The binder covers a mostly helical patch on a Bacillus metalloregulator of the ArsR/SmtB transcription factor family, and reaches across to the strands and loops beside it. This surface mixes small polar side chains with aromatic rings and positively charged arginines. The binder is a helical miniprotein of 93 residues.

Target sequence: MKEMYEEITEVLKVLAHPIRLSLVEIMRKKGPTNATTMYGNLQMPQSTISRHLFKLRVAKIITGTRKGLEVFYEITENRTKAILSSLI

Starting binder sequence: SREEIKALALSALAELAKFVENSKNISGEAKKEFRELIDKVAKLVKDGAQSVKKSAKKAVDDLYNLANKQPKVRDELWFLLGKIAALVEDVFQ

Predicted structure:
């Protein structure tokens, strides 16, 4: 029981950032999204966006996969889509 | 711990260095520039003092600028640099 709440709390803590919410919302709406689209949709430095993508990857909320010359990012944590649709 | 964060940052820099040196899509001149910047970030991470925080951030930004000039591997460089940028930020927190 406590372990479940700790897991959910960690997901919520990582999602509780406006940049990370924006990134995950792009992926929720578009599905797997390449890095160029990800950076082009936000008016922020690439270093900022890629740093937050890394934080989402460490928390296992998203994954990044190489397909040819591109890297695609997508949501892999099942509860994240439900959380965003409830709040946004 | 800070020493663990420094070790992770140095390991991430080594991963970037390996990718760059093995890439067929980065010129020898660009590889030299990557090597110099990676070494600079590594030195600043090992230092870890607040007095070098701005220099470390600038060196990471310079890595991004160089990565942006490598269109065939830019996405993978950004992927690797995201880890470095996050860990360097944590070293100087």
């Amino acid at each position: 029981m406590k372990e479940m709440y700790e897991e959910i709390t960690e997901v919520l803590k990582v999602l509780a950032h406006p940049i990370r919410l924006s990134l995950v919302e792009i992926m929720r709406k578009k599905g797997p999204t390449n890095a160029t689209t990800m950076y082009g949709n936000l008016q922020m430095p690439q270093s900022t966006i890629s740093r937050h993508l890394f934080k989402l990857r460490v928390a296992k909320i998203i994954t990044g996969t190489r397909k040819g010359l591109e890297v695609f990012y997508e949501i892999t944590e099942n509860r994240t889509k439900a959380i965003l649709s409830s709040l946004i | 711990s800070r020493e663990e964060i420094k070790a992770l940052a140095l390991s991430a820099l080594a991963e970037l260095a390996k990718f760059v040196e093995n890439s067929k899509n980065i010129s020898g001149e660009a590889k030299k520039e990557f090597r110099e910047l990676i070494d600079k970030v590594a030195k600043l991470v090992k230092d870890g003092a607040q007095s070098v925080k701005k220099s470390a951030k600038k060196a990471v930004d310079d890595l991004y600028n160089l990565a942006n000039k490598q269109p065939k591997v830019r996405d993978e460089l950004w992927f690797l640099l995201g880890k470095i940028a996050a860990l360097v930020e944590d070293v100087f927190q």

At the outset, binder helix 4 makes most of the contacts, from target A35 and V71 at one end to R51 and F54 at the other, while helix 3 meets target Q46, S47 and S50. All structures and outcomes here are computed predictions, with no experiment behind them. Each step makes one edit to the working design, meaning the best binder so far.

## Step 1: G82N

Would the G82N variant bind less well than the working design? Yes, it is predicted to bind far less well. Binder G82, in helix 4, only grazes target S50, R51 and F54, and with asparagine there the binder cannot be placed reliably. A polar amide may be costly to bury beside the ring of F54.

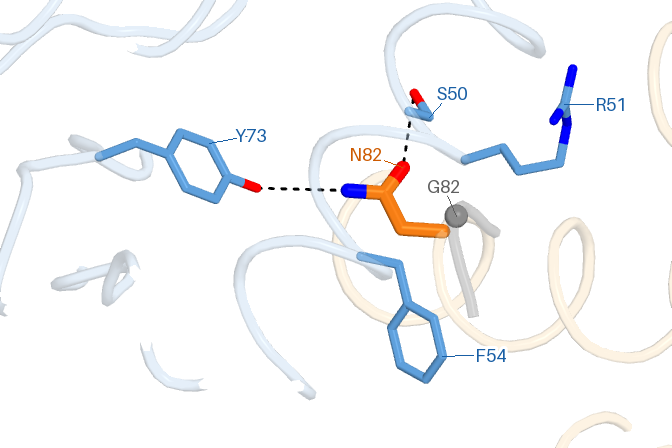
G82N is shown with the old residue in gray, the new one in orange, and target S50, R51, F54 and Y73 in blue. Here and below, any dashes link polar atoms that lie close in one sampled model; the text follows the consensus of the predictions, so the two can differ.

## Step 2: K83V

Does K83V strengthen binding? No, predicted binding gets much weaker. Binder K83, in helix 4, lies against target F54, whereas the valine variant has no dependable bound structure. Lysine's long carbon chain can cover an aromatic ring, and valine is probably too short, as well as less suited to a helix.

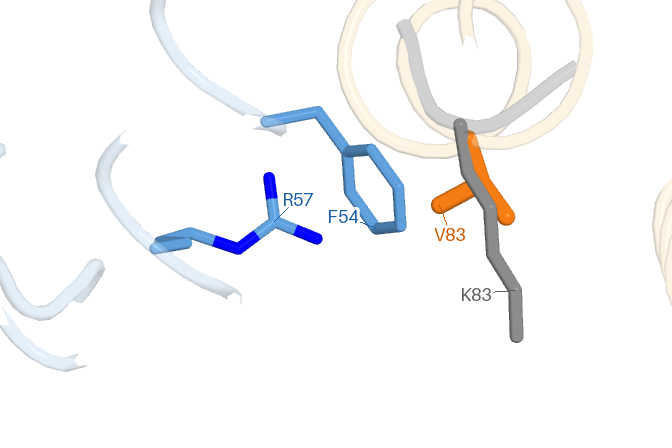
K83V is shown beside target F54 and R57.

## Step 3: K72V

Is there any binding benefit from K72V? Neither benefit nor harm is predicted. Binder K72, in the loop before helix 4, brushes target L69. Valine rests more fully against that leucine, and binder D61 gains a hydrogen bond to target S47. The added contacts bring no clear advantage, so K72 stays.

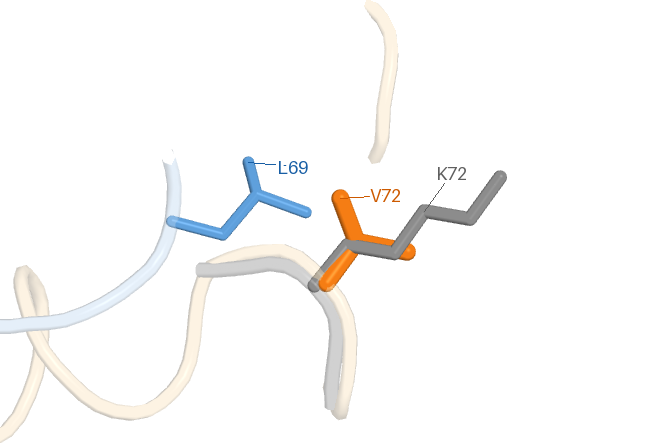
K72V is shown beside target L69.

## Step 4: G82P

Is it true that the G82P variant binds more poorly than the working design? Yes, far more poorly in the prediction. Glycine's light contact with target S50, R51 and F54 gives way to an uncertain complex. Proline lacks the backbone hydrogen that helical bonding needs, so it probably distorts helix 4 where it crosses the target.

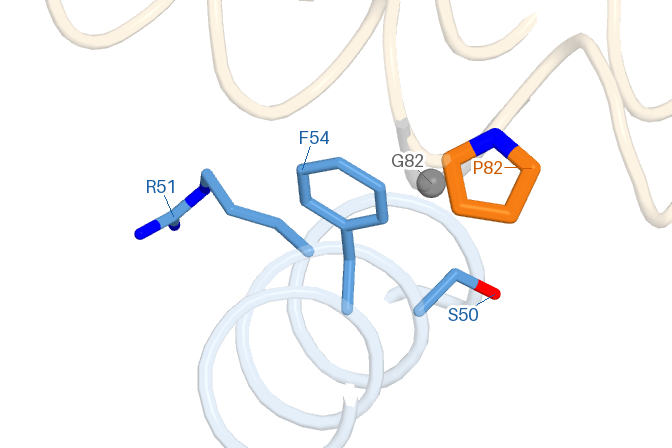
G82P is shown with target S50, R51 and F54.

## Step 5: A85K

Is A85K likely to make the binder stickier? No, it is expected to be much less sticky. Binder A85, in helix 4, sits against target R51, and no convincing complex emerges with lysine. A long, positive side chain could both crowd this spot and repel the arginine.

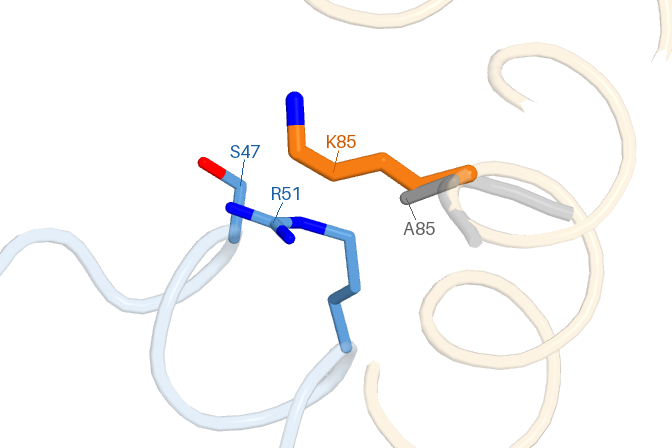
A85K is shown with target S47 and R51.

## Step 6: A86I

Would the A86I variant bind less well than the working design? Yes, modelled binding falls sharply. Binder A86, also in helix 4, nestles against target R51 and F54, while isoleucine leaves the binder's placement unresolved. Although a hydrophobic group might suit F54, the space seems too tight for a larger one.

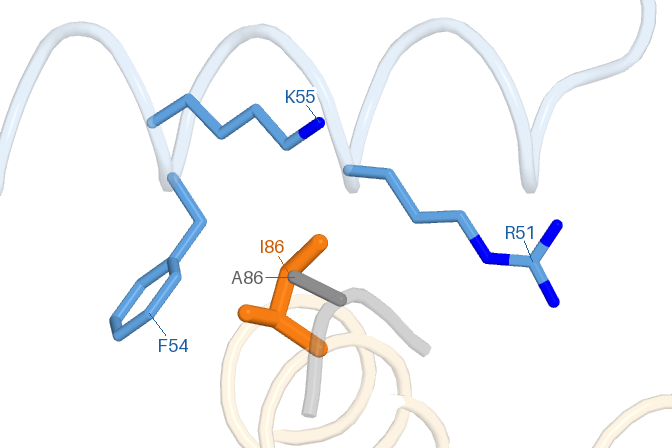
A86I is shown with target R51, F54 and K55.

## Step 7: Y64W

Does Y64W strengthen binding? No, computed binding is far weaker. Binder Y64, in helix 3, lies across target Q46, S47 and S50 and forms a hydrogen bond to S50. The tryptophan variant yields no trustworthy arrangement, perhaps because its wider ring system cannot fit this polar patch and keep that bond.

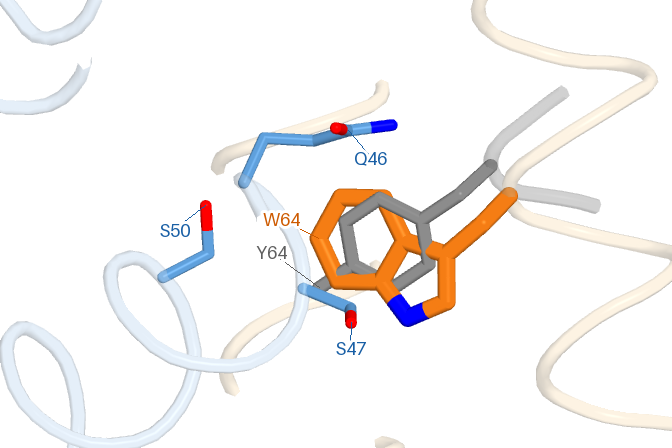
Y64W is shown with target Q46, S47 and S50.

## Step 8: G82M

Is there any binding benefit from G82M? Yes, there is a predicted benefit, and the edit joins the working design. Where glycine hardly reaches the target, methionine settles against S50, L53, F54 and Y73. This suggests a largely hydrophobic hollow that welcomes a flexible, nonpolar chain, though not asparagine's amide or proline's ring.

Other contacts shift too. Binder D61 and R74 gain hydrogen bonds to target S47 and T36, respectively, and binder W78 trades target Q46 for T36. Binder F79 loses target Y73, and binder A85 loses target R51.

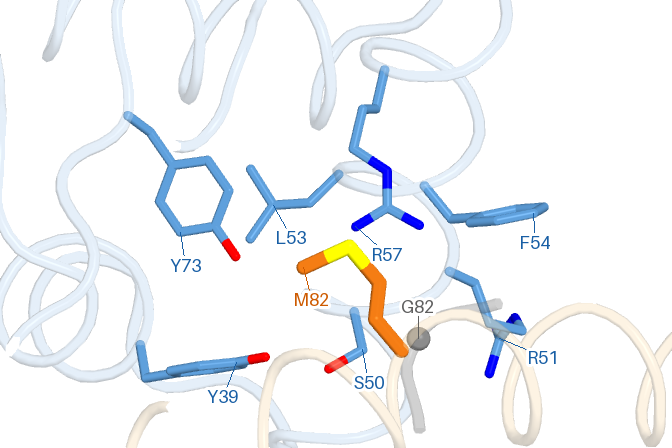
G82M is shown with target Y39, S50, R51, L53, F54, R57 and Y73.

## Step 9: A85Y

Is it true that the A85Y variant binds more poorly than the working design? Yes, the predicted loss is large. With M82 in place, binder A85 rests on target S47, and tyrosine leaves no well-defined complex. Since charged lysine and neutral tyrosine both fare badly here, size is the likeliest shared problem.

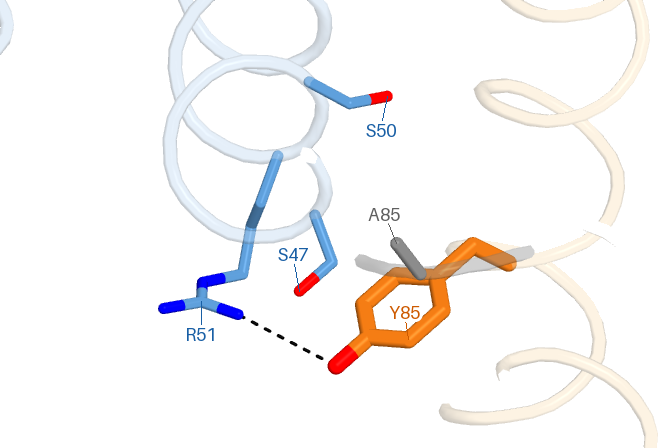
A85Y is shown with target S47, S50 and R51.

## Step 10: F79M

Is F79M likely to make the binder stickier? Yes, it is predicted to be stickier, so F79M is carried forward with G82M. Binder F79, in helix 4, leans on target R57, whereas methionine meets V71 on a target strand. A flexible chain may fit that nonpolar neighbor more comfortably than a rigid ring, though the exchange of contacts alone does not explain the gain.

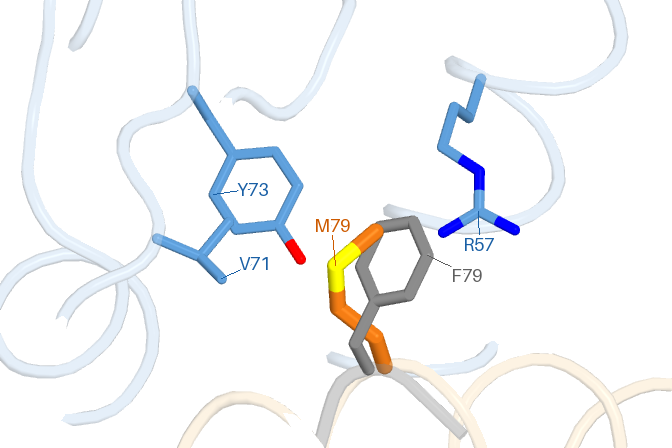
F79M is shown with target R57, V71 and Y73.

## Step 11: W78Y

Would the W78Y variant bind less well than the working design? Yes, it is expected to bind less well. Binder W78, in helix 4, covers target A35, T36 and Y39. Tyrosine keeps A35 and Y39 and adds a hydrogen bond to target Q46, while binder Y64 gains packing against target S50. However, target T36 loses both its ring contact and its hydrogen bond from binder R74. Tryptophan's broader coverage appears to be worth more than the new bond.

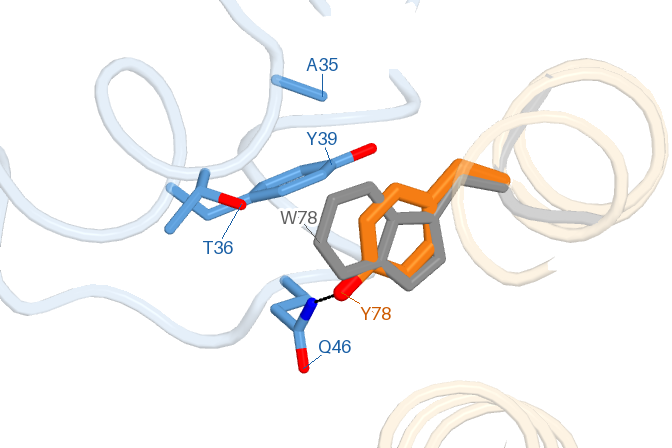
W78Y is shown with target A35, T36, Y39 and Q46.

## Step 12: D75W

Does D75W strengthen binding? No, modelled binding gets much weaker. Binder D75, early in helix 4, touches target E70 and V71 and forms a hydrogen bond to the V71 backbone. Tryptophan lies against target G64, R66 and V71 but gives up that bond.

Nearby, binder R74, E76 and W78 lose contacts with target T36, R66 and A35, respectively, although binder Y64 and A85 gain packing against target S50 and R51. The bulky ring probably removes a polar anchor and dislodges its neighbors.

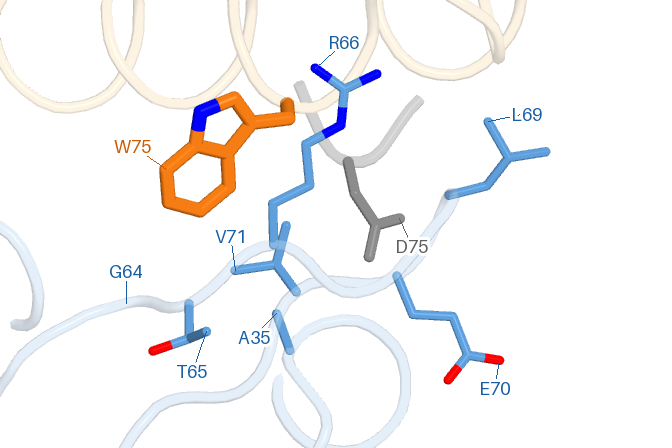
D75W is shown with target A35, G64, T65, R66, L69, E70 and V71.

## Step 13: W78A

Is there any binding benefit from W78A? None, and it is predicted to be a major liability. Without the ring that spans target A35, T36 and Y39, the binder has no reliable placement. Together with the milder loss for tyrosine, this suggests that position 78 needs a broad aromatic surface.

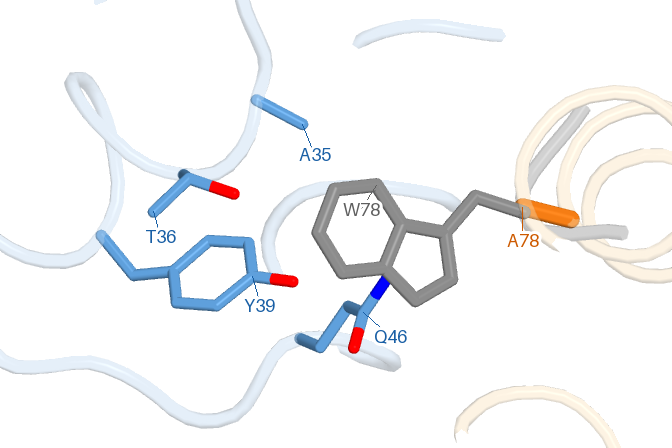
W78A is shown with target A35, T36, Y39 and Q46.

## Step 14: A86R

Is it true that the A86R variant binds more poorly than the working design? Yes, computed binding is far poorer. Alanine's fit against target R51 and F54 gives way to an unresolved complex. As with isoleucine, crowding is a plausible cause, and repulsion from R51 may add to it.

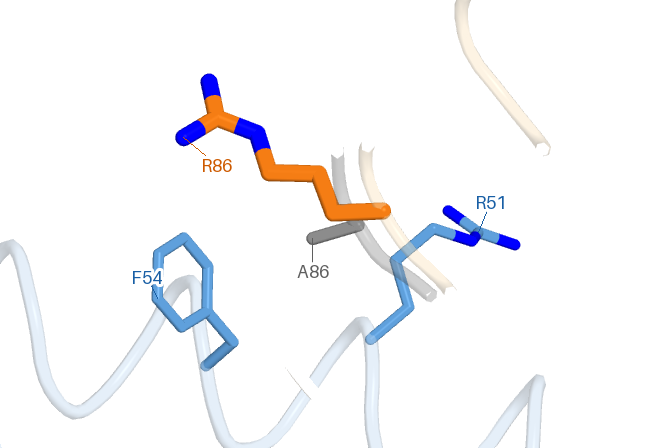
A86R is shown with target R51 and F54.

## Step 15: V60A

Is V60A likely to make the binder stickier? No, it is predicted to be far less sticky. Binder V60, in helix 3, only skims target S47, yet the alanine variant cannot be positioned with confidence. So slight a contact does not explain the loss. Valine may instead help support the binder's own fold.

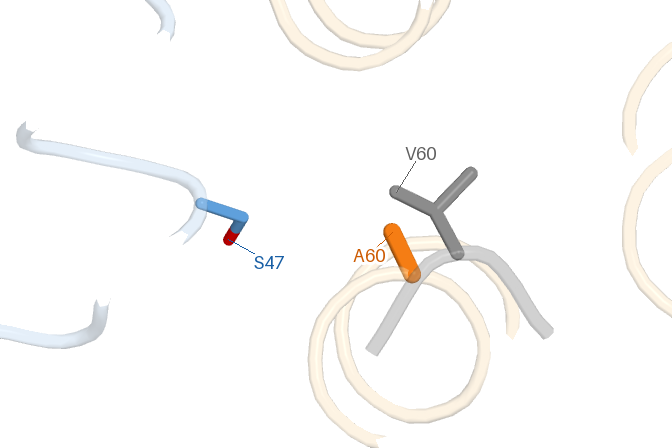
V60A is shown beside target S47.

## Step 16: Y64H

Would the Y64H variant bind less well than the working design? No, it is predicted to bind better, and the edit is kept. Histidine retains tyrosine's contacts with target Q46 and S47 and its hydrogen bond to S50, and also presses against S50.

Along helix 3, binder V60 now rests on target S47, binder D61 bonds to the S47 backbone, and binder N65 bonds to target Q46, though binder R74 loses its hydrogen bond to target T36. A smaller polar ring may let this helix sit closer, which would also fit tryptophan's poor showing.

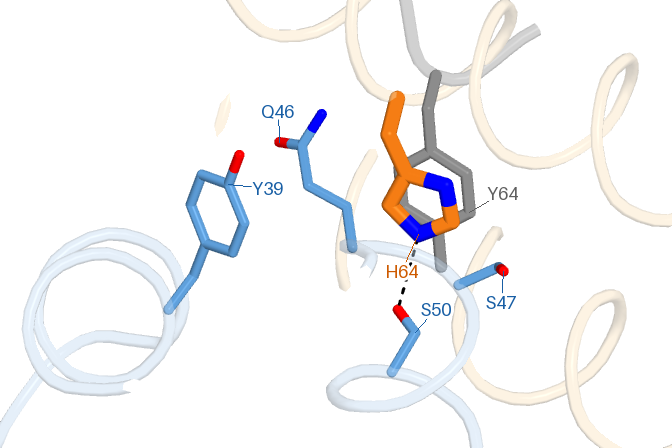
Y64H is shown with target Y39, Q46, S47 and S50.

## What this target wants

The best design overall is Y64H+F79M+G82M, whose predicted binding is far better than that of the starting binder.

Final binder sequence: SREEIKALALSALAELAKFVENSKNISGEAKKEFRELIDKVAKLVKDGAQSVKKSAKKAVDDLHNLANKQPKVRDELWMLLMKIAALVEDVFQ

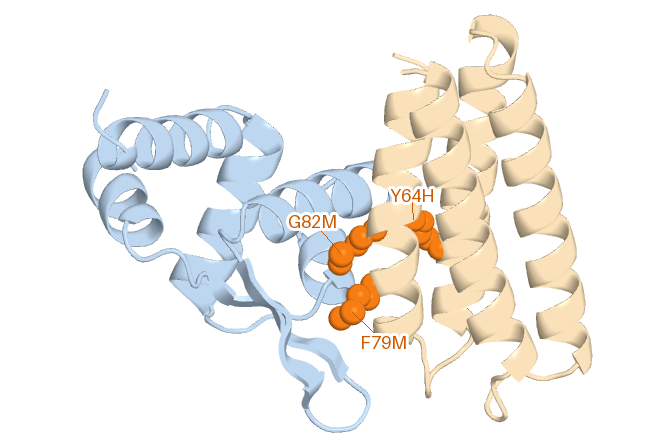
The final complex is shown with the target in pale blue, the binder in pale orange, and the side chains of Y64H+F79M+G82M as orange spheres.

The predictions favor an interface carried by binder helix 4, with a broad tryptophan at 78 over target A35, T36 and Y39. They favor flexible, nonpolar methionines at 79, against target V71, and at 82, among target L53, F54 and Y73. Beside these, the binder does best with lysine's long chain at 83 and small alanines at 85 and 86, close against the target helix bearing R51 and F54.

Around this center, the predictions favor well-placed polar groups: aspartate at 75 to bond with the backbone of target V71, and a compact histidine at 64 to bond with target S50, with valine retained at 60. They argue against proline or asparagine at 82, bulky side chains at 85 or 86, tryptophan at 64 or 75, and smaller side chains at 60, 78 or 83.